# A nanobody against a Microvirga DUF6894 protein

The target is a DUF6894 domain-containing protein from Microvirga, possibly just one domain of it. The binder is a 118-residue nanobody, numbered sequentially rather than by an antibody scheme.

Target sequence: MPRFYIDLRSHFGTTEDPEGVELPDIATAKAEALKIAASLSGNWAHLPPQYSADIRIEIMSEDLRPLLMIPYFEIASSSLESNLLDQQM

Starting binder: QVQLVESGGGLVRPGGSLRLSCAASGSDIRYYDMGWYRQAPGKQRELVARISNRGSTDYADSVKGRFTISRDNAKNAVYLQMNSLKPEDTAVYYCNAANAAIPGLEYWGQGTQVTVSS

In silico complex, binder last:
Amino acid sequence: MPRFYIDLRSHFGTTEDPEGVELPDIATAKAEALKIAASLSGNWAHLPPQYSADIRIEIMSEDLRPLLMIPYFEIASSSLESNLLDQQM
Amino acid sequence: QVQLVESGGGLVRPGGSLRLSCAASGSDIRYYDMGWYRQAPGKQRELVARISNRGSTDYADSVKGRFTISRDNAKNAVYLQMNSLKPEDTAVYYCNAANAAIPGLEYWGQGTQVTVSS
């Protein structure tokens, strides 16, 4: 299975994934990245604007080439959708 | 969202050793810079040791050579080995998790008491 590295980036800095994760494809890697983001914070939308403006996830290949970028608005909206599903269950 | 629970504190004689543990849950600590802070009565909370998410360490001058921070991402845990303990090390020790890309994302444990006394 291919290995993906799921990094967090902003103008304040980068949190590089030190281990990576083996997943079957990029679509699965994107879903995993959004799950990781949701576990980091339950309230992305309430981060102060000066901290949130350019937050993004970058999914990297095993060779550390960028494959996909997930922008802040998608992280925030995906986290809200996950919270609603949890409440309904 | 990360919950941090410290353990391993206690009463120890000067020159003794203790090992503090910080068990994390709710999120994978591989995305966090982790640290130990301490607060003695009447003093401000101060940094003791930090370890970055990639393993780089930093220590307060007062503990260099005596304390060692380590992390085990597989166990989702962080440790502080404290050797050659002195009465001035007496404090409540707190575990901290923070993220360099997201400065507002920070979590604290409730603390564990370390008392160094004759």

The site on the target spans strand residues from Ile6 to Thr15, an acidic loop carrying Glu16, Asp17 and Glu19, and a helical stretch from Ile36 to Trp44. All structures and outcomes here are computational predictions, untested by experiment.

Each design is compared with the baseline, the best binder so far. Mutated residues always belong to the binder, and the partners they touch belong to the target.

## CDR3 between strand and helix

The first design combines N99T, A101G, P103I and L105E. In the starting binder, Asn99 hydrogen-bonds to Thr15, Ala101 lies against Leu8, Arg9 and Thr14, Pro103 rests on Phe12 and Tyr51, and Leu105 meets Leu40 and Ser41. With these mutations in place, the binder is predicted to bind far worse. No reliable pose emerges. Losing a proline and adding a glycine may loosen the loop, but no single mutation can be blamed.

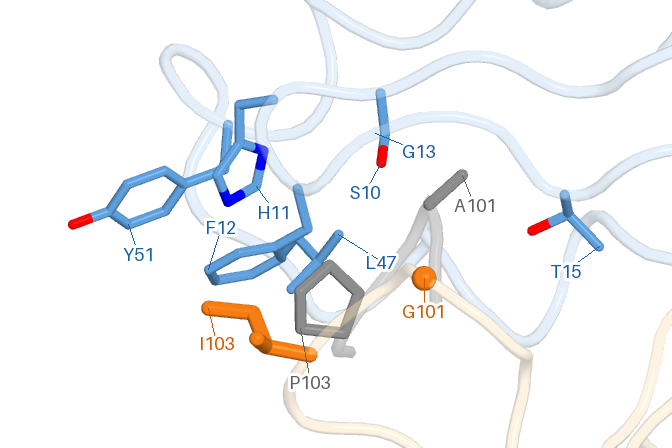
A101G and P103I near target Ser10, Phe12 and Tyr51, with old side chains gray, new ones orange and target residues blue. Only one of the repeated predictions is pictured each time, with dashes for its possible hydrogen bonds; a bond that most other predictions lack is treated as absent in the text.

L105F alone puts an aromatic ring where leucine touches Leu40 and Ser41. Essentially no effect on affinity is expected. Phe105 keeps both partners and also reaches Trp44 and Leu47, so extra hydrophobic contact here apparently adds little. The baseline stays.

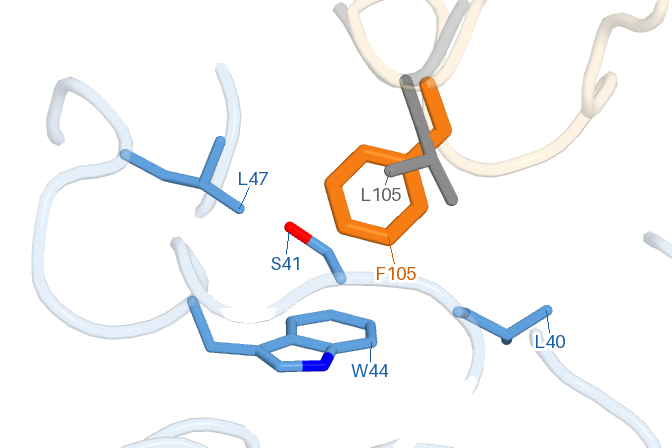
L105F beside target Leu40, Ser41, Trp44 and Leu47.

## The aromatic residues of CDR1

The next design carries G26L, Y31H and Y32R in CDR1, with Y107R in CDR3. Gly26 grazes Ser39, while Tyr32 and Tyr107 hydrogen-bond to the Leu40 backbone. Tyr31 lies against Thr15, Asp17 and Ile36 and hydrogen-bonds to Asp17 and the Ile6 backbone. The set makes predicted binding far weaker. The complex has no dependable pose, perhaps because so much aromatic surface goes at once.

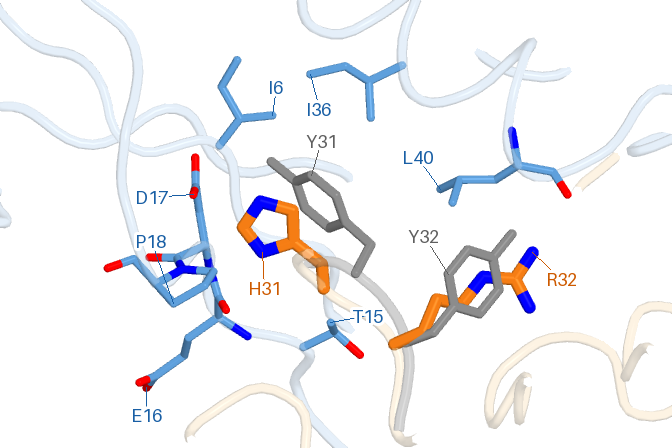
Y31H and Y32R, laid onto the baseline pose, near target Ile6, Asp17, Ile36 and Leu40.

Y31I changes only the tyrosine that links Ile6, Thr15, Asp17 and Ile36. With isoleucine there, the binder is modelled to bind far worse, again without a trustworthy pose. Isoleucine is hydrophobic but shorter and has no hydroxyl. The likely lesson is that this spot needs both the ring's reach and its polar tip.

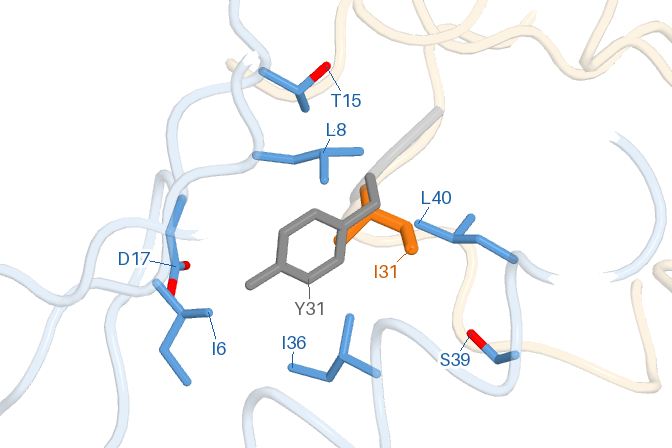
Y31I among target Ile6, Thr15, Asp17 and Ile36.

## The CDR3 stem and tip

N99A trims the side chain that touches and hydrogen-bonds to Thr15. The predicted effect on affinity is strongly detrimental. Ala99 finds no stable partner, and the binder's Ser27 and Tyr32 lose their hydrogen bonds to the helix. New contacts from binder Leu105 and Tyr107 to Asn43 do not compensate. Alanine may be too small to engage the target from here.

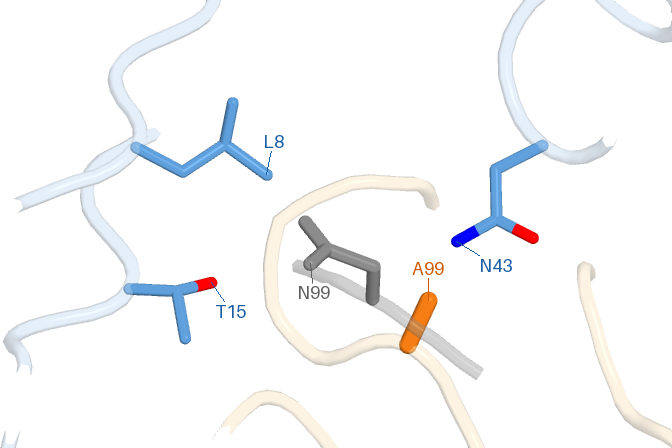
N99A near target Leu8, Thr15 and Asn43.

A100L enlarges a residue that sits lightly against the stretch from Phe12 to Thr15. It makes computed binding much weaker. Leu100 only brushes Phe12, and the binder's neighbouring Ala101 loses Arg9. There is probably too little room beside the strand, so the larger side chain displaces the loop.

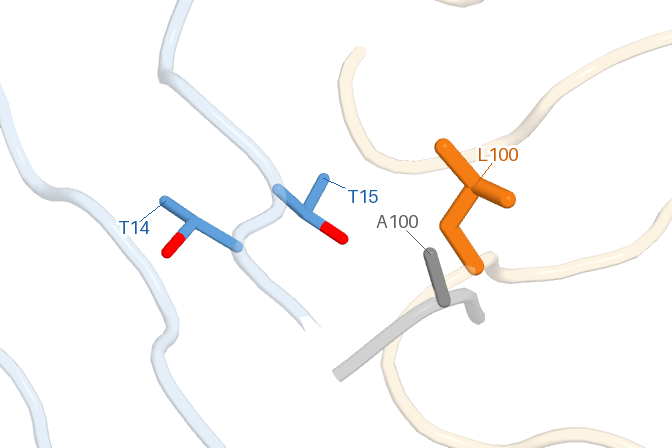
A100L beside target Thr14 and Thr15.

G104L adds a side chain where glycine just skims Tyr51. With it, the binder is predicted to bind better. Leu104 settles against Tyr51, the backbone of binder Ala100 bonds to Thr15, and binder Tyr31 reaches Leu8. Leucine plausibly covers an available hydrophobic surface while restraining a flexible loop.

The binder's Ser27, Tyr32 and Tyr107 lose hydrogen bonds to the helix, so such losses alone do not explain the previous two results. G104L is carried into the baseline.

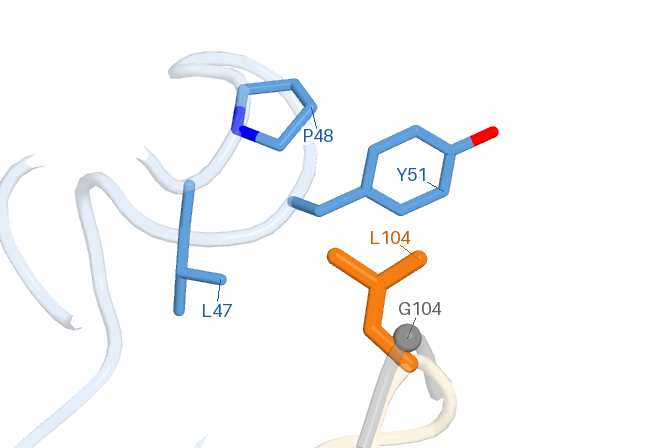
G104L near target Leu47, Pro48 and Tyr51.

## The acidic loop and the helix face

R30N, Y32H, R54K and Y107K come together. Arg30 forms salt bridges with Asp17 and Glu19, and Arg54 in CDR2 pairs with Glu16. Tyr32 rests on Leu40, which Tyr107 now only grazes. The expected effect on affinity is severely detrimental, and no credible pose is found. Removing Arg30's charge from the acidic loop is one plausible cause, though it is not isolated.

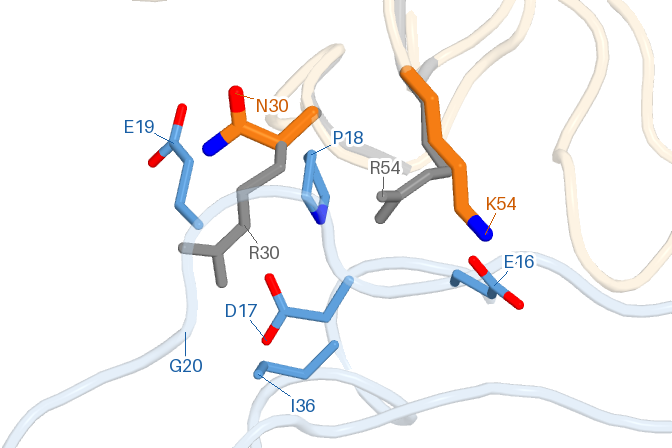
R30N and R54K, laid onto the baseline pose, facing target Glu16, Asp17 and Glu19.

L105P replaces a leucine that in this baseline has only slight contact with Leu40 and Ser41. It makes predicted binding weaker. Pro105 lies against Asn43 and His46, while binder Leu104 comes off Tyr51. Proline's constrained backbone probably redirects the loop at its neighbour's expense.

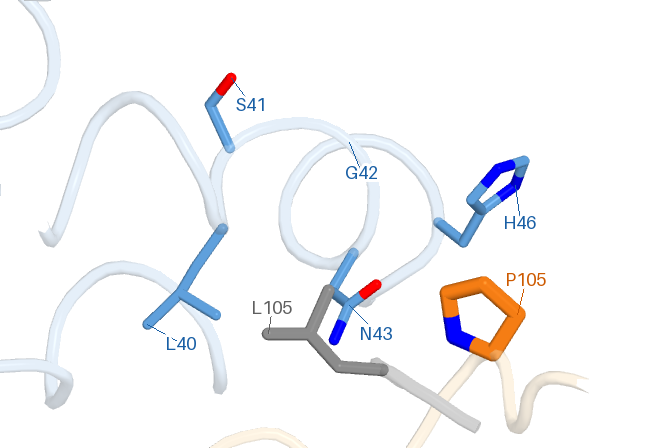
L105P near target Leu40, Ser41, Asn43 and His46.

Another design joins S27Y, Y31N, N53E and L105F. Ser27 and Leu105 sit loosely by the helix, Tyr31 holds its network around Ile6 and Asp17, and Asn53 hydrogen-bonds to the Glu16 backbone. This binder is computed to bind far worse and has no convincing pose. Given Y31I, losing the tyrosine could suffice, and a glutamate facing the acidic loop may add repulsion.

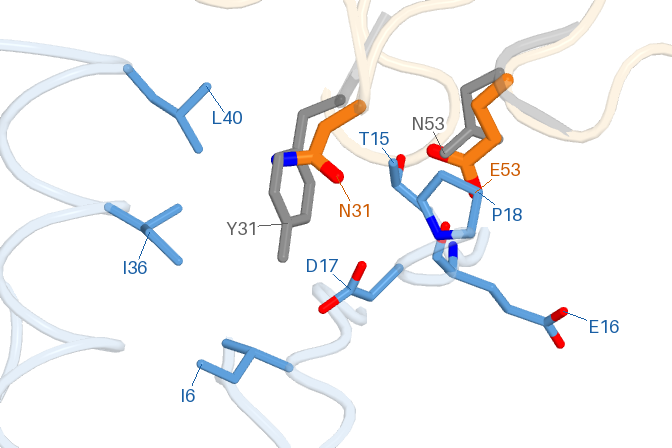
Y31N and N53E, laid onto the baseline pose, near target Ile6, Glu16 and Asp17.

## CDR3 and the surface around Trp44

D28I, N99L, I102L and L105N are introduced together. Asp28 has no lasting target contact, Asn99 bonds to Thr15, Ile102 touches Trp44 and Ile55, and Leu105 skims the helix. The predicted effect on affinity is beneficial.

Leu99 now lies on Leu40. Leu102 keeps isoleucine's partners and adds Leu8 and Tyr51, with a backbone hydrogen bond to the latter. Asn105 hydrogen-bonds to Ser41 and Tyr51, while Ile28 stays clear of the target. Better hydrophobic fit with a polar edge is a reasonable reading, but the credit cannot be divided. All four mutations enter the baseline.

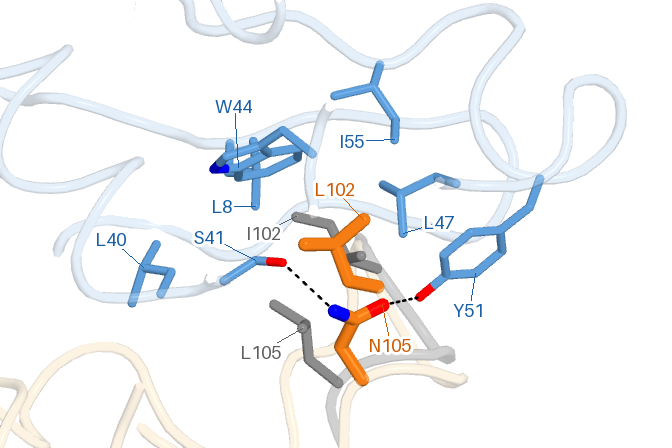
I102L and L105N among target Leu8, Ser41, Trp44, Tyr51 and Ile55.

Y32V, L99R, L102N and N105S follow. Tyr32 and Leu99 share Leu40, Leu102 sits among Leu8, Trp44, Tyr51 and Ile55, and Asn105 bonds to Ser41 and Tyr51. The combination makes modelled binding far weaker, leaving no well-defined pose. Putting charged and polar groups against hydrophobic partners is a likely cost, though the individual shares are unknown.

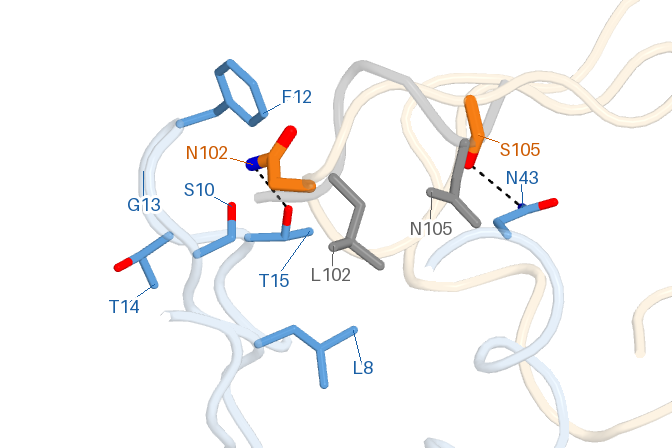
L102N and N105S near target Leu8, Phe12, Thr15 and Asn43.

## The rim of the interface

Y107L removes a tyrosine that in the current baseline again hydrogen-bonds to the Leu40 backbone. With leucine in place, the binder is predicted to bind about the same. Leu107 has no persistent partner, binder Ser27 lets go of Ser39, and binder Ile28 meets Ile36. The lost bonds seem dispensable or offset. Tyr107 is retained.

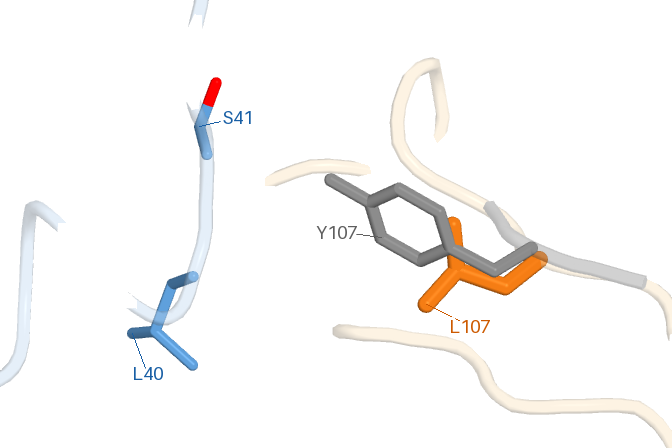
Y107L near target Leu40 and Ser41.

R54G deletes the side chain that forms a salt bridge with Glu16. No appreciable effect on affinity is expected. Gly54 makes no regular contact and nothing replaces the bridge. An ion pair exposed to water often contributes little, which may be the case here. The baseline keeps Arg54.

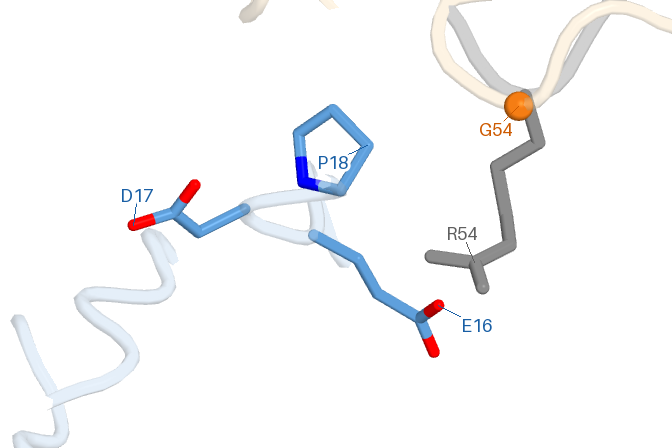
R54G beside target Glu16, Asp17 and Pro18.

S27L replaces a serine that nestles against Ser39 and hydrogen-bonds to its side chain and backbone. It makes predicted binding much weaker. Leu27 does not engage the target, and the binder loses the bonds from Tyr31 to Ile6 and from Tyr107 to Leu40. Since Ser27's own bonds vanish in other designs without harm, leucine more likely disturbs how CDR1 sits.

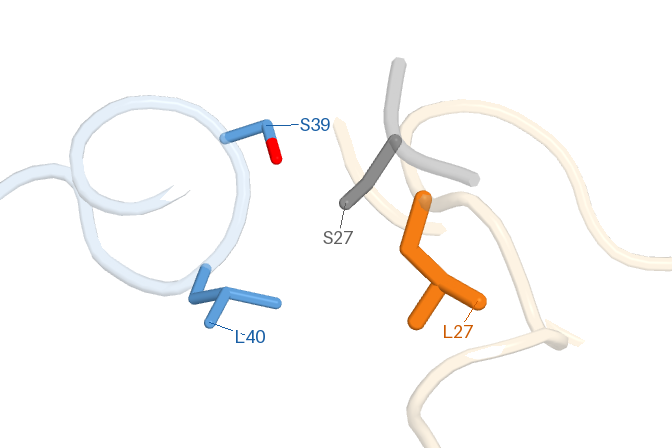
S27L next to target Ser39 and Leu40.

## CDR3 beside Thr15 and Asn43

A101K lengthens a residue that lies against Leu8, Arg9 and Thr14, with backbone hydrogen bonds to Ser10 and Thr15. With lysine in place, the binder is modelled to bind better. Lys101 itself only brushes Phe12, Gly13 and Thr14 and forms no salt bridge.

Elsewhere in the binder, Leu99 moves from Leu40 to Asn43, Tyr32 hydrogen-bonds to Asn43, and Tyr31 gains Leu40. Lysine's own contacts do not explain the gain, which may come from this reseating on the helix. A101K joins the baseline.

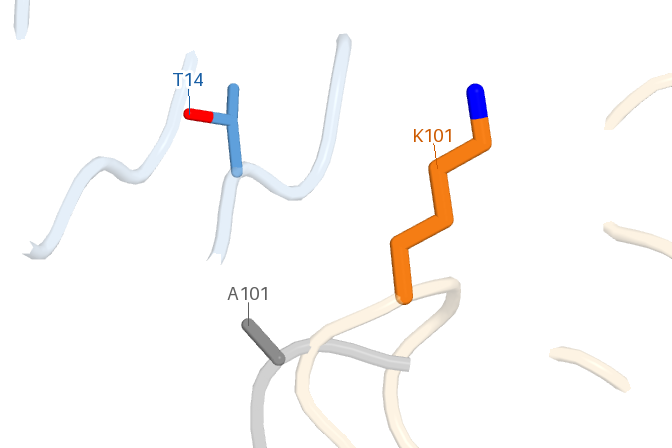
A101K near target Thr14, with the old binder laid onto the new pose.

L99N restores the starting asparagine where leucine now rests on Asn43. The computed effect on affinity is strongly detrimental. Asn99 regains its hydrogen bond to Thr15, but the binder loses the links from Tyr32 to Asn43, Ala100 to Thr15 and Leu102 to Phe12. In this background, leucine's contact with the helix seems to support the loop better than that polar bond does. Leu99 stays.

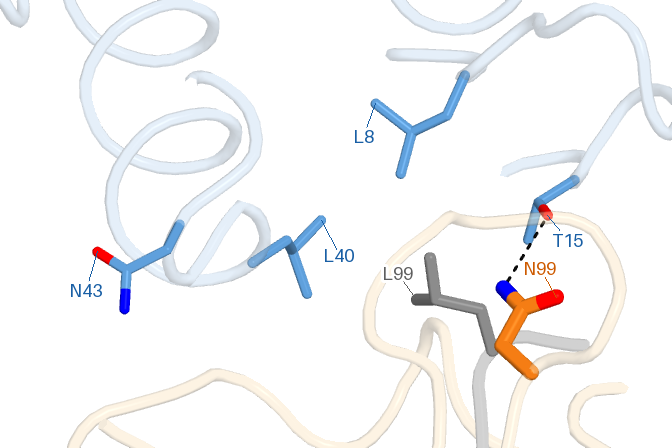
L99N among target Leu8, Thr15, Leu40 and Asn43.

## The complex as a whole

The best design carries D28I, N99L, A101K, I102L, G104L and L105N. It is predicted to bind far better than the starting binder, with a confidently modelled interface.

Final binder: QVQLVESGGGLVRPGGSLRLSCAASGSIIRYYDMGWYRQAPGKQRELVARISNRGSTDYADSVKGRFTISRDNAKNAVYLQMNSLKPEDTAVYYCNAALAKLPLNEYWGQGTQVTVSS

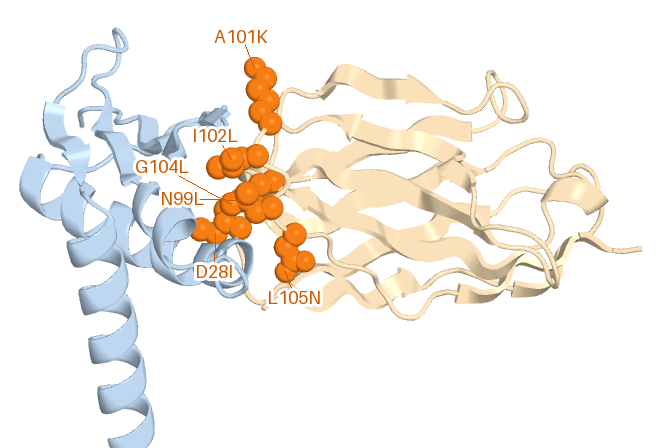
The whole final complex, with the target pale blue, the binder pale orange and side chains that differ from the start as orange spheres.

## What this target wants

In CDR1, the predictions favor tyrosine at binder position 31, where it spans Thr15, Ile36 and Leu40 and hydrogen-bonds to Ile6 and Asp17. They also favor a small serine at 27. Binder Arg30 pairs with Asp17, and Tyr32 meets Leu40 and Asn43. Both look worth keeping, although neither is changed alone.

In CDR3, the predictions favor leucine at 99 against Asn43, a small residue at 100 with its backbone bonded to Thr15, and lysine over alanine at 101. Hydrophobic side chains suit 102 and 104: in the final pose, Leu102 covers Leu8, Phe12 and Gly13, and Leu104 rests on Leu47. Asn105 bonds to the Gly42 backbone, though its separate value is unknown. The binder's Arg54 and Tyr107 each appear replaceable in the backgrounds tried.

The predictions argue against replacing Tyr31, adding bulk at 27 or 100, and placing proline at 105. At 99 they disfavor alanine and, once CDR3 is remodelled, asparagine. Across the site, they favor side chains that let the whole loop sit well over those that merely add contacts.